The starting design was a 63-residue minibinder set against a bacterial PqqD family protein. It laid a strand alongside one of the target's strands, joined by backbone hydrogen bonds, and rested a helix against the target's sheet. Every structure and outcome here was computed, and none has been tested in the lab.

Target: MCYLEKCYQKDPNIVFRRIADEVILVPIRQDVADMESIYTLNEVGSFIWEIIESQRTVAQIKELIIAEFEVDPETAEFDLIEFLVQLEAAGVLEELK

Starting binder: PRKEEEGGYFEPYKIKIPKDKRDDRSFYEKVADIFADILKKYPKNRKKIVELAQKRIKELLNQ

Backbone model:
């Protein structure tokens, strides 16, 4: 399966706040970790976060990034995939299946 | 590419939250509001953001 065919959903157990062109994600955690992680997303990350929907594939997200920002398709794809991997590792995003 | 090494599109902050407040959504909403207020004033000062956020969270717990 190609990574571009994947779809993601946002974890419903997060608090979200928008600050101008940036976003704060505050995951509600039940784990035993001593420190909690709070994430800020820059302008591009906030745009990507806002357009993640369960029916939108990674390929469709990539197209929206290219339309919104001046970036070549290979750079957009690479950075998008790495960003999604980071979000999934942070527990704020889940692959649908 | 260097964006991988520098974190790309997002930046984590580490904050202590008491175990009895974990899984309390209304508390996390107050934490998010605290961060939003501080980031509006000090958007690029990571050390000050963490220091002020931790102080305000501590004050919130003493109410």
């Amino acid at each position: 399966m190609c990574y571009l065919e994947k779809c993601y959903q946002k974890d419903p157990n997060i608090v979200f706040r928008r600050i101008a062109d940036e976003v704060i994600l505050v995951p509600i955690r039940q784990d035993v970790a001593d420190m909690e992680s709070i994430y800020t997303l820059n302008e591009v990350g906030s745009f990507i976060w806002e357009i993640i929907e369960s029916q939108r594939t990674v390929a469709q997200i990539k197209e929206l990034i290219i339309a919104e920002f001046e970036v070549d398709p290979e750079t957009a794809e690479f950075d998008l995939i790495e960003f999604l991997v980071q979000l999934e590792a942070a527990g704020v995003l889940e692959e649908l299946k | 590419p260097r964006k991988e090494e520098e974190g790309g599109y997002f930046e984590p902050y580490k904050i202590k939250i008491p175990k009895d407040k974990r899984d309390d959504r209304s508390f996390y909403e107050k934490v998010a509001d605290i961060f939003a207020d501080i980031l509006k004033k000090y958007p690029k000062n990571r050390k000050k953001i963490v220091e002020l956020a931790q102080k305000r969270i501590k004050e919130l717990l003493n109410q």

The first variant combined p.Arg25Ile and p.Glu29Arg in the binder's helix. Both original residues touched the target's Val15, and Arg25 also met its Ile28 and hydrogen-bonded to its Ile14 backbone. The modelled interaction got weaker. Ile25 kept the nonpolar contacts but lost the hydrogen bond, while Arg29 formed a backbone hydrogen bond with the target's Arg17. Bringing two positive charges together may have hurt, though neither change was tried alone.

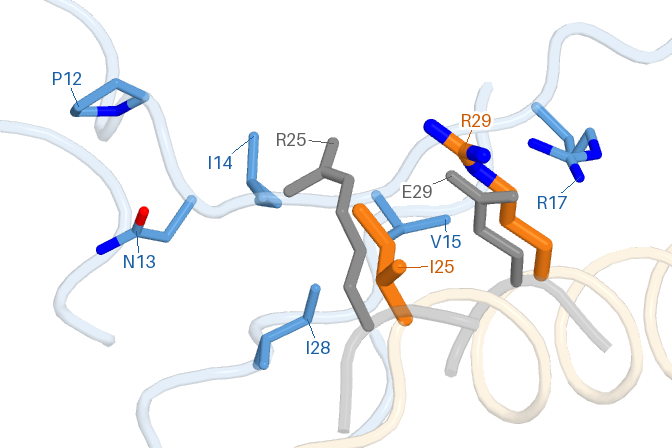
The changes p.Arg25Ile and p.Glu29Arg near the target's Ile14, Val15, Arg17 and Ile28, with old side chains gray, new ones orange and target residues blue. In every panel, a dashed line is a polar contact in that particular model; the text counts only contacts that most of the models share.

Next came p.Phe10Leu in the binder's strand, where the ring lay against the target's Tyr39, Leu41, Phe83 and Gln86. This strengthened the modelled interaction, and the variant became the best design so far. Leucine traded the Gln86 contact for the target's Leu87 and kept the rest, suggesting that a branched aliphatic side chain fitted this greasy patch better.

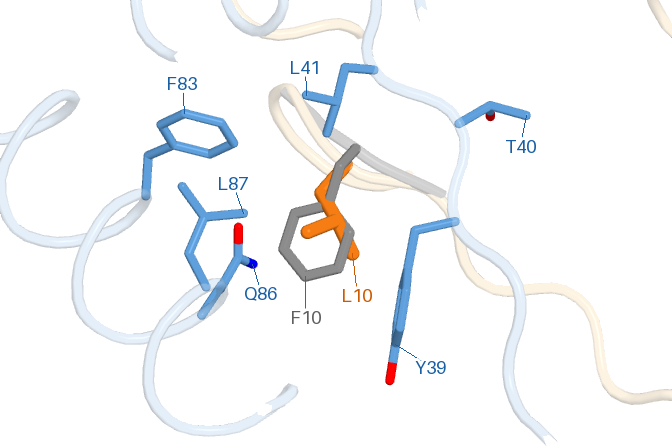
The change p.Phe10Leu among the target's Tyr39, Leu41, Phe83, Gln86 and Leu87.

In a binder loop, p.Arg22Tyr replaced an arginine that formed a salt bridge with the target's Glu36 and hydrogen bonds to its Asp31 and Ala33 backbone. The modelled interaction stayed about the same, and the change was dropped. Tyrosine leaned on the target's Arg29 and Val32 instead, so the arginine's polar bonds seemed replaceable.

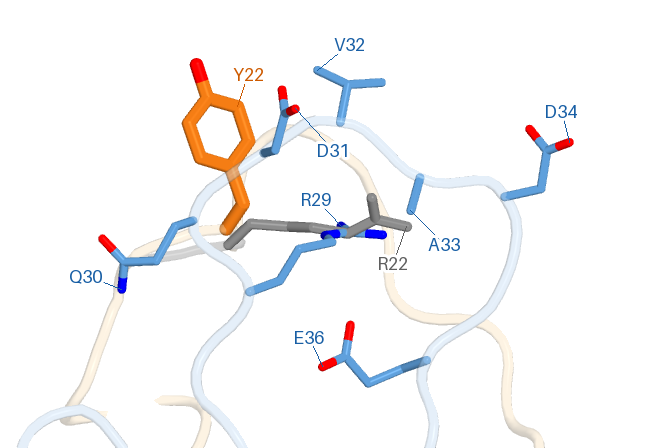
The change p.Arg22Tyr beside the target's stretch from Arg29 to Glu36.

The pair p.Pro12Ala and p.Tyr13Phe altered the binder's strand. Pro12 touched the target's Tyr39, while Tyr13 touched its Thr40 and paired with its Ile38 backbone. There was little difference in the modelled interaction, and neither was kept. All those contacts survived, apparently needing neither the proline ring nor the tyrosine hydroxyl.

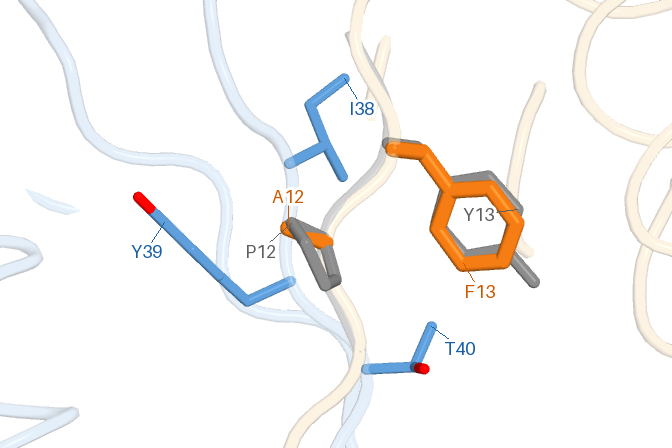
The changes p.Pro12Ala and p.Tyr13Phe by the target's Ile38, Tyr39 and Thr40.

With p.Phe35Ala, the binder's helix gave up a ring that rested on the target's Ile38. The modelled interaction weakened. Alanine touched the target's Ile24 but no longer reached Ile38, probably leaving the space between helix and sheet underfilled.

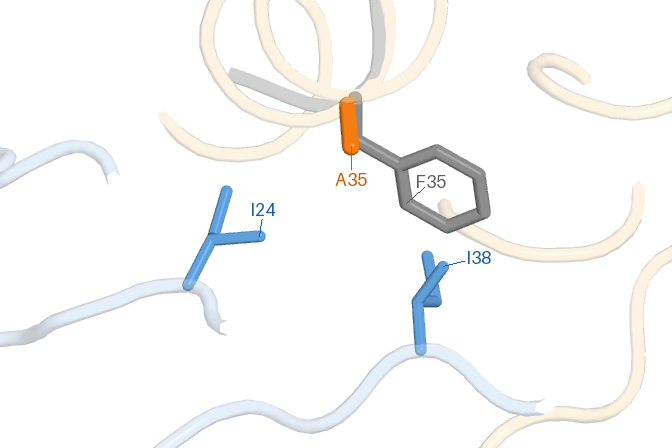
The change p.Phe35Ala near the target's Ile24 and Ile38.

The change p.Glu11Gln removed a charge from a binder strand residue whose backbone paired with the target's Thr40. The modelled interaction held steady, and Glu11 stayed. Glutamine made the same pairing, as expected of a bond that involves no side chain.

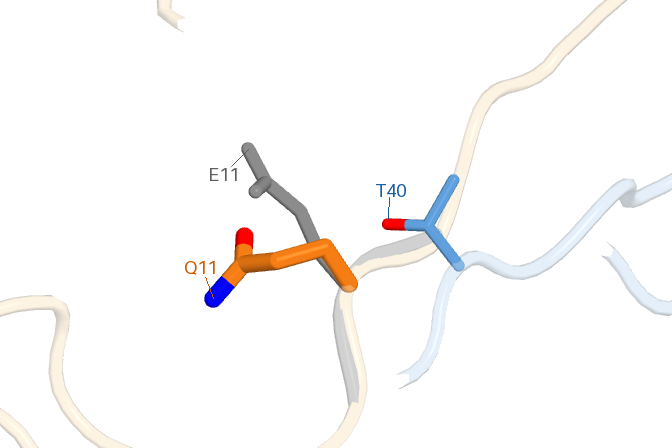
The change p.Glu11Gln opposite the target's Thr40.

Near the binder's N-terminus, p.Lys3Arg replaced a lysine that formed salt bridges with the target's Asp79 and Glu82. The modelled interaction was essentially unchanged, so lysine remained. Arginine found no lasting partner, which suggested that those bridges contributed little.

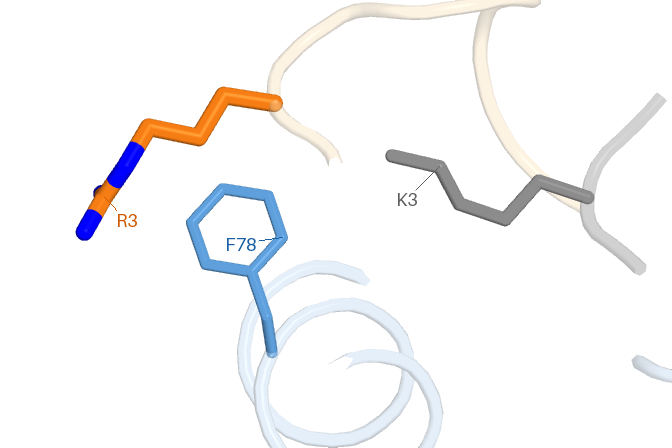
The change p.Lys3Arg with the target's Phe78, the old binder overlaid on the new pose.

Another variant joined p.Pro12Glu, at the binder's contact with the target's Tyr39, to p.Arg22Ala, at its salt bridge with the target's Glu36. The modelled interaction got stronger, making this the best design so far. Glu12 still met Tyr39 and added a hydrogen bond to the target's Ser37, while Ala22 lost the arginine's bonds and touched the target's Gln30. The new hydrogen bond was a plausible source of the gain, but neither change was isolated.

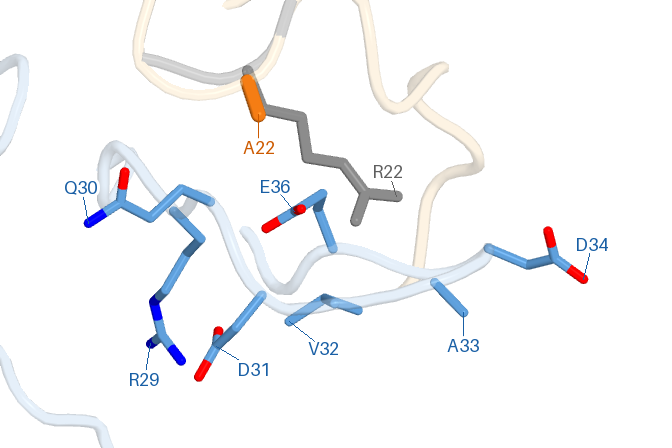
The change p.Arg22Ala beside the target's stretch from Arg29 to Glu36.

On this background, p.Glu11Gln revisited the binder residue paired with the target's Thr40. The modelled interaction hardly moved, and the change was set aside. The backbone pairing persisted, and a new contact between binder Pro1 and target Val44 brought no evident benefit.

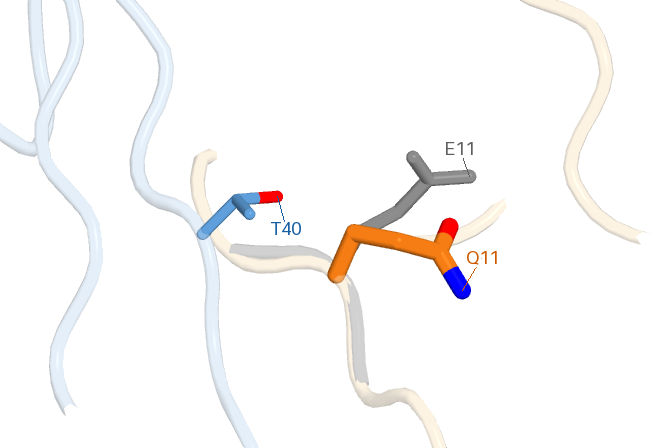
The change p.Glu11Gln next to the target's Thr40.

Then p.Leu39Tyr enlarged a binder helix residue lying against the target's Ile19 and Ile24. The result was a stronger modelled interaction and a new best design so far. Tyrosine kept Ile19, exchanged Ile24 for the target's Thr40 and hydrogen-bonded to its Glu22. Nearby, binder Phe35 picked up Ile24, and binder Glu29 formed a salt bridge with target Arg17. A ring with a polar tip probably suited a spot where nonpolar surface bordered an acidic residue.

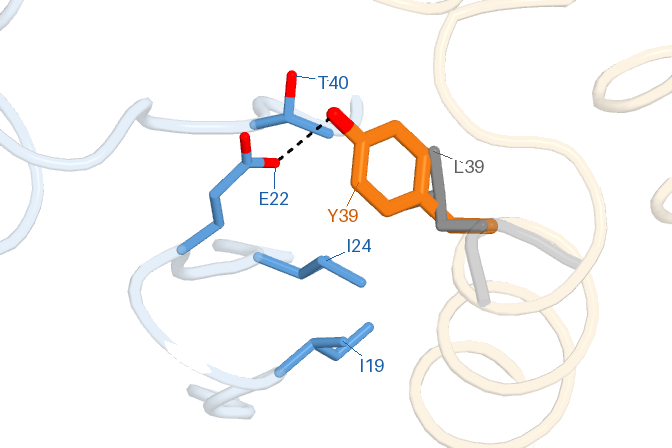
The change p.Leu39Tyr among the target's Ile19, Glu22, Ile24 and Thr40.

The following variant coupled p.Glu11Gln, at the backbone pairing with the target's Thr40, with p.Lys40Val, at a helix contact with its Ile19. The modelled interaction remained comparable, and both were left behind. Each new residue kept its predecessor's partner, although the binder's Tyr39 slipped off Ile19.

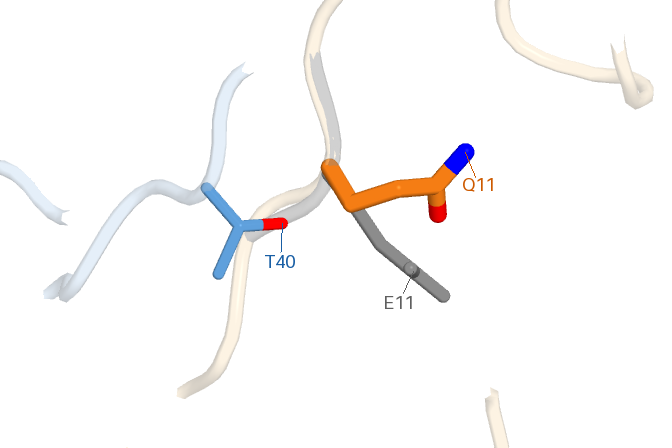
The change p.Glu11Gln across from the target's Thr40.

Just before the binder's strand, p.Tyr9Phe removed a hydroxyl. Tyr9 made a backbone hydrogen bond with the target's Asn42 and nestled among its Val44, Gly45, Ile48, Asp79 and Phe83. The modelled interaction was about as strong as before, so tyrosine stayed. Phenylalanine reproduced these contacts, implying that the hydroxyl was dispensable.

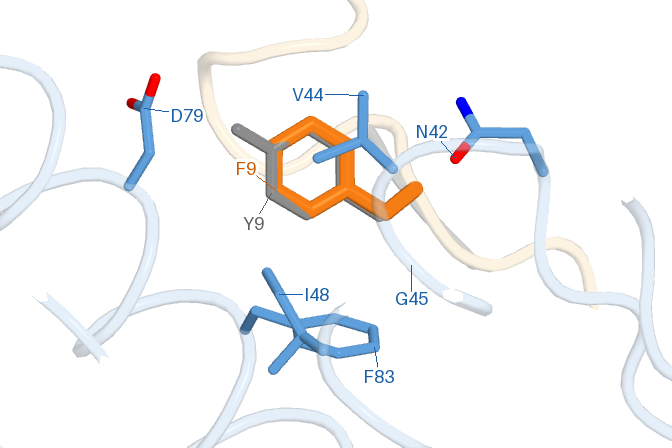
The change p.Tyr9Phe amid the target's Asn42, Val44, Gly45, Ile48, Asp79 and Phe83.

In the loop after the binder's strand, p.Lys16His replaced a residue touching the target's Met35. This left the modelled interaction much as it was, and was not adopted. Histidine kept Met35 and added a hydrogen bond to the target's Asp34 backbone, perhaps too exposed to water to matter.

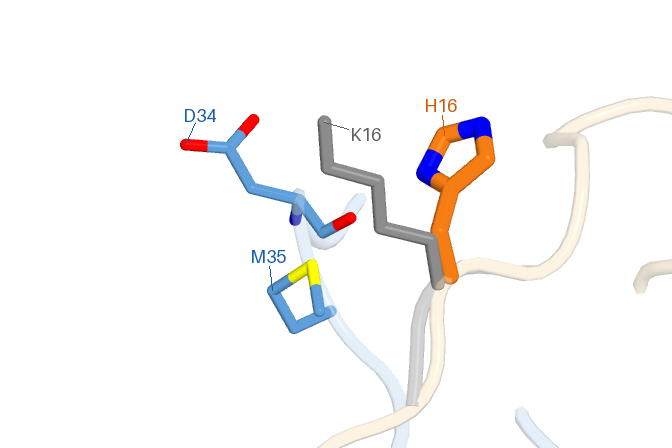
The change p.Lys16His near the target's Asp34 and Met35.

With p.Tyr9Met, a flexible chain replaced the binder's ring in the pocket between the target's Asn42 and Phe83. No real shift in the modelled interaction followed, and Tyr9 was retained. Methionine reached the same neighbours, so the pocket did not appear to require an aromatic residue.

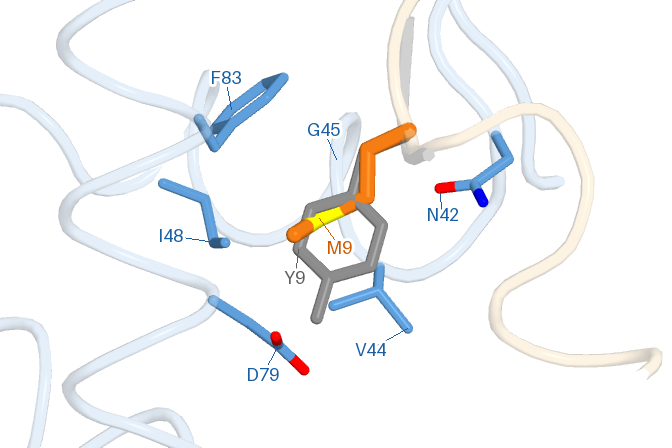
The change p.Tyr9Met amid the target's Asn42, Val44, Gly45, Ile48, Asp79 and Phe83.

The change p.Ala36Ile added bulk where the binder's helix met the target's Ile19. The modelled interaction came out level, and alanine stayed. Isoleucine also reached the target's Arg17 and Ile24, but binder Glu29 lost its bridge to Arg17, and binder Ala32 lost touch with the target's Arg17 and Val26. Gains and losses may have cancelled.

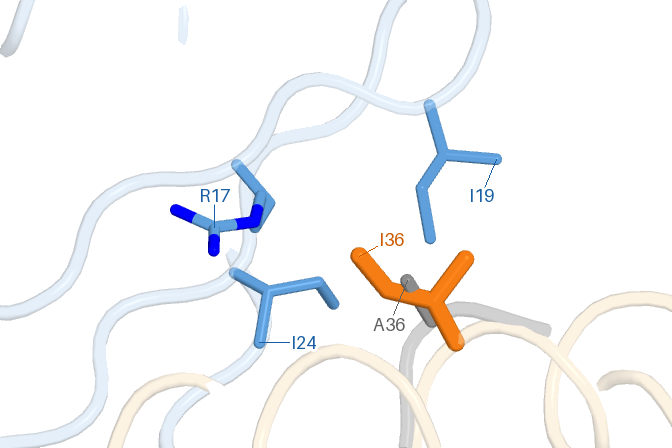
The change p.Ala36Ile by the target's Arg17, Ile19 and Ile24.

The pair p.Tyr9His and p.Tyr13Leu replaced the binder tyrosines that filled the pocket beside the target's Asn42 and rested on its Thr40, respectively. The modelled interaction was little altered, and neither was carried forward. Both kept their backbone pairing, but His9 touched only Asn42, and Leu13 lost Thr40. New backbone bonds from binder Arg2 to the target's Glu68 and Glu70 might have compensated, though the contacts did not clearly explain the result.

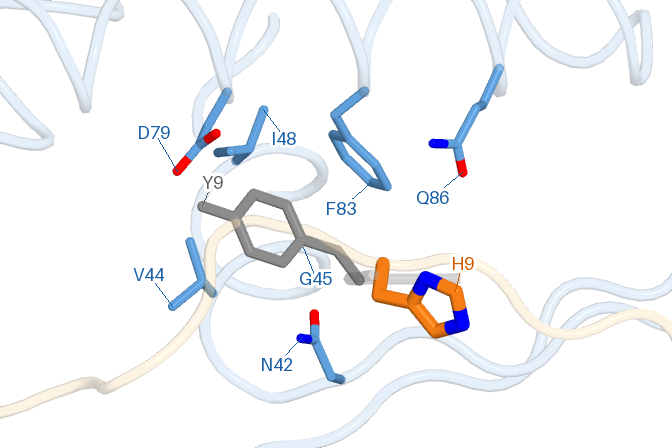
The change p.Tyr9His with the target's Asn42, Val44, Gly45, Ile48, Asp79, Phe83 and Gln86.

The best design overall carried p.Phe10Leu, p.Pro12Glu, p.Arg22Ala and p.Leu39Tyr. Its modelled interaction was far stronger than the starting design's, and its interface was predicted with confidence.

Final binder: PRKEEEGGYLEEYKIKIPKDKADDRSFYEKVADIFADIYKKYPKNRKKIVELAQKRIKELLNQ

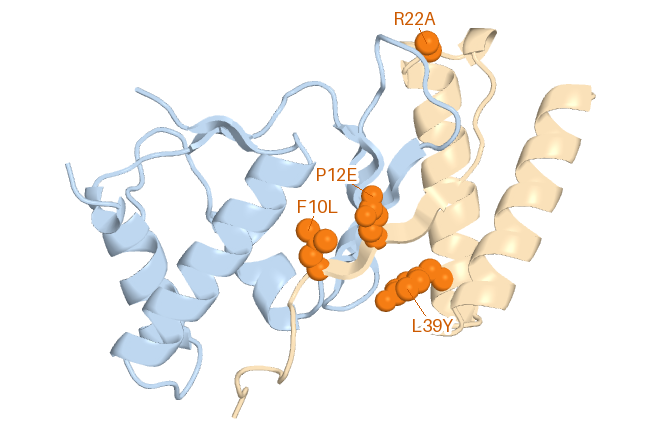
The final complex, with the target pale blue, the binder pale orange and side chains that differ from the start shown as orange spheres.

For this target, the predictions favored a binder whose backbone at positions 9, 11, 13 and 15 paired with the target's Asn42, Thr40, Ile38 and Glu36. Side chains at 9, 11 and 13 tolerated the substitutions tried. Position 10 did better with leucine than phenylalanine against the target's Leu41, Phe83 and Leu87. Glutamate at 12, reaching the target's Ser37, was favored together with alanine at 22, while the salt bridges from positions 3 and 22 appeared optional.

On the binder's helix, the predictions favored a large nonpolar side chain at 35, covering the target's Ile24 and Ile38, and a tyrosine at 39, touching its Ile19 and bonding to its Glu22. Acidic residues at 29 and 33 complemented the target's Arg17, and extra bulk at 36 added nothing. The changes to avoid were shrinking position 35 to alanine and combining isoleucine at 25 with arginine at 29.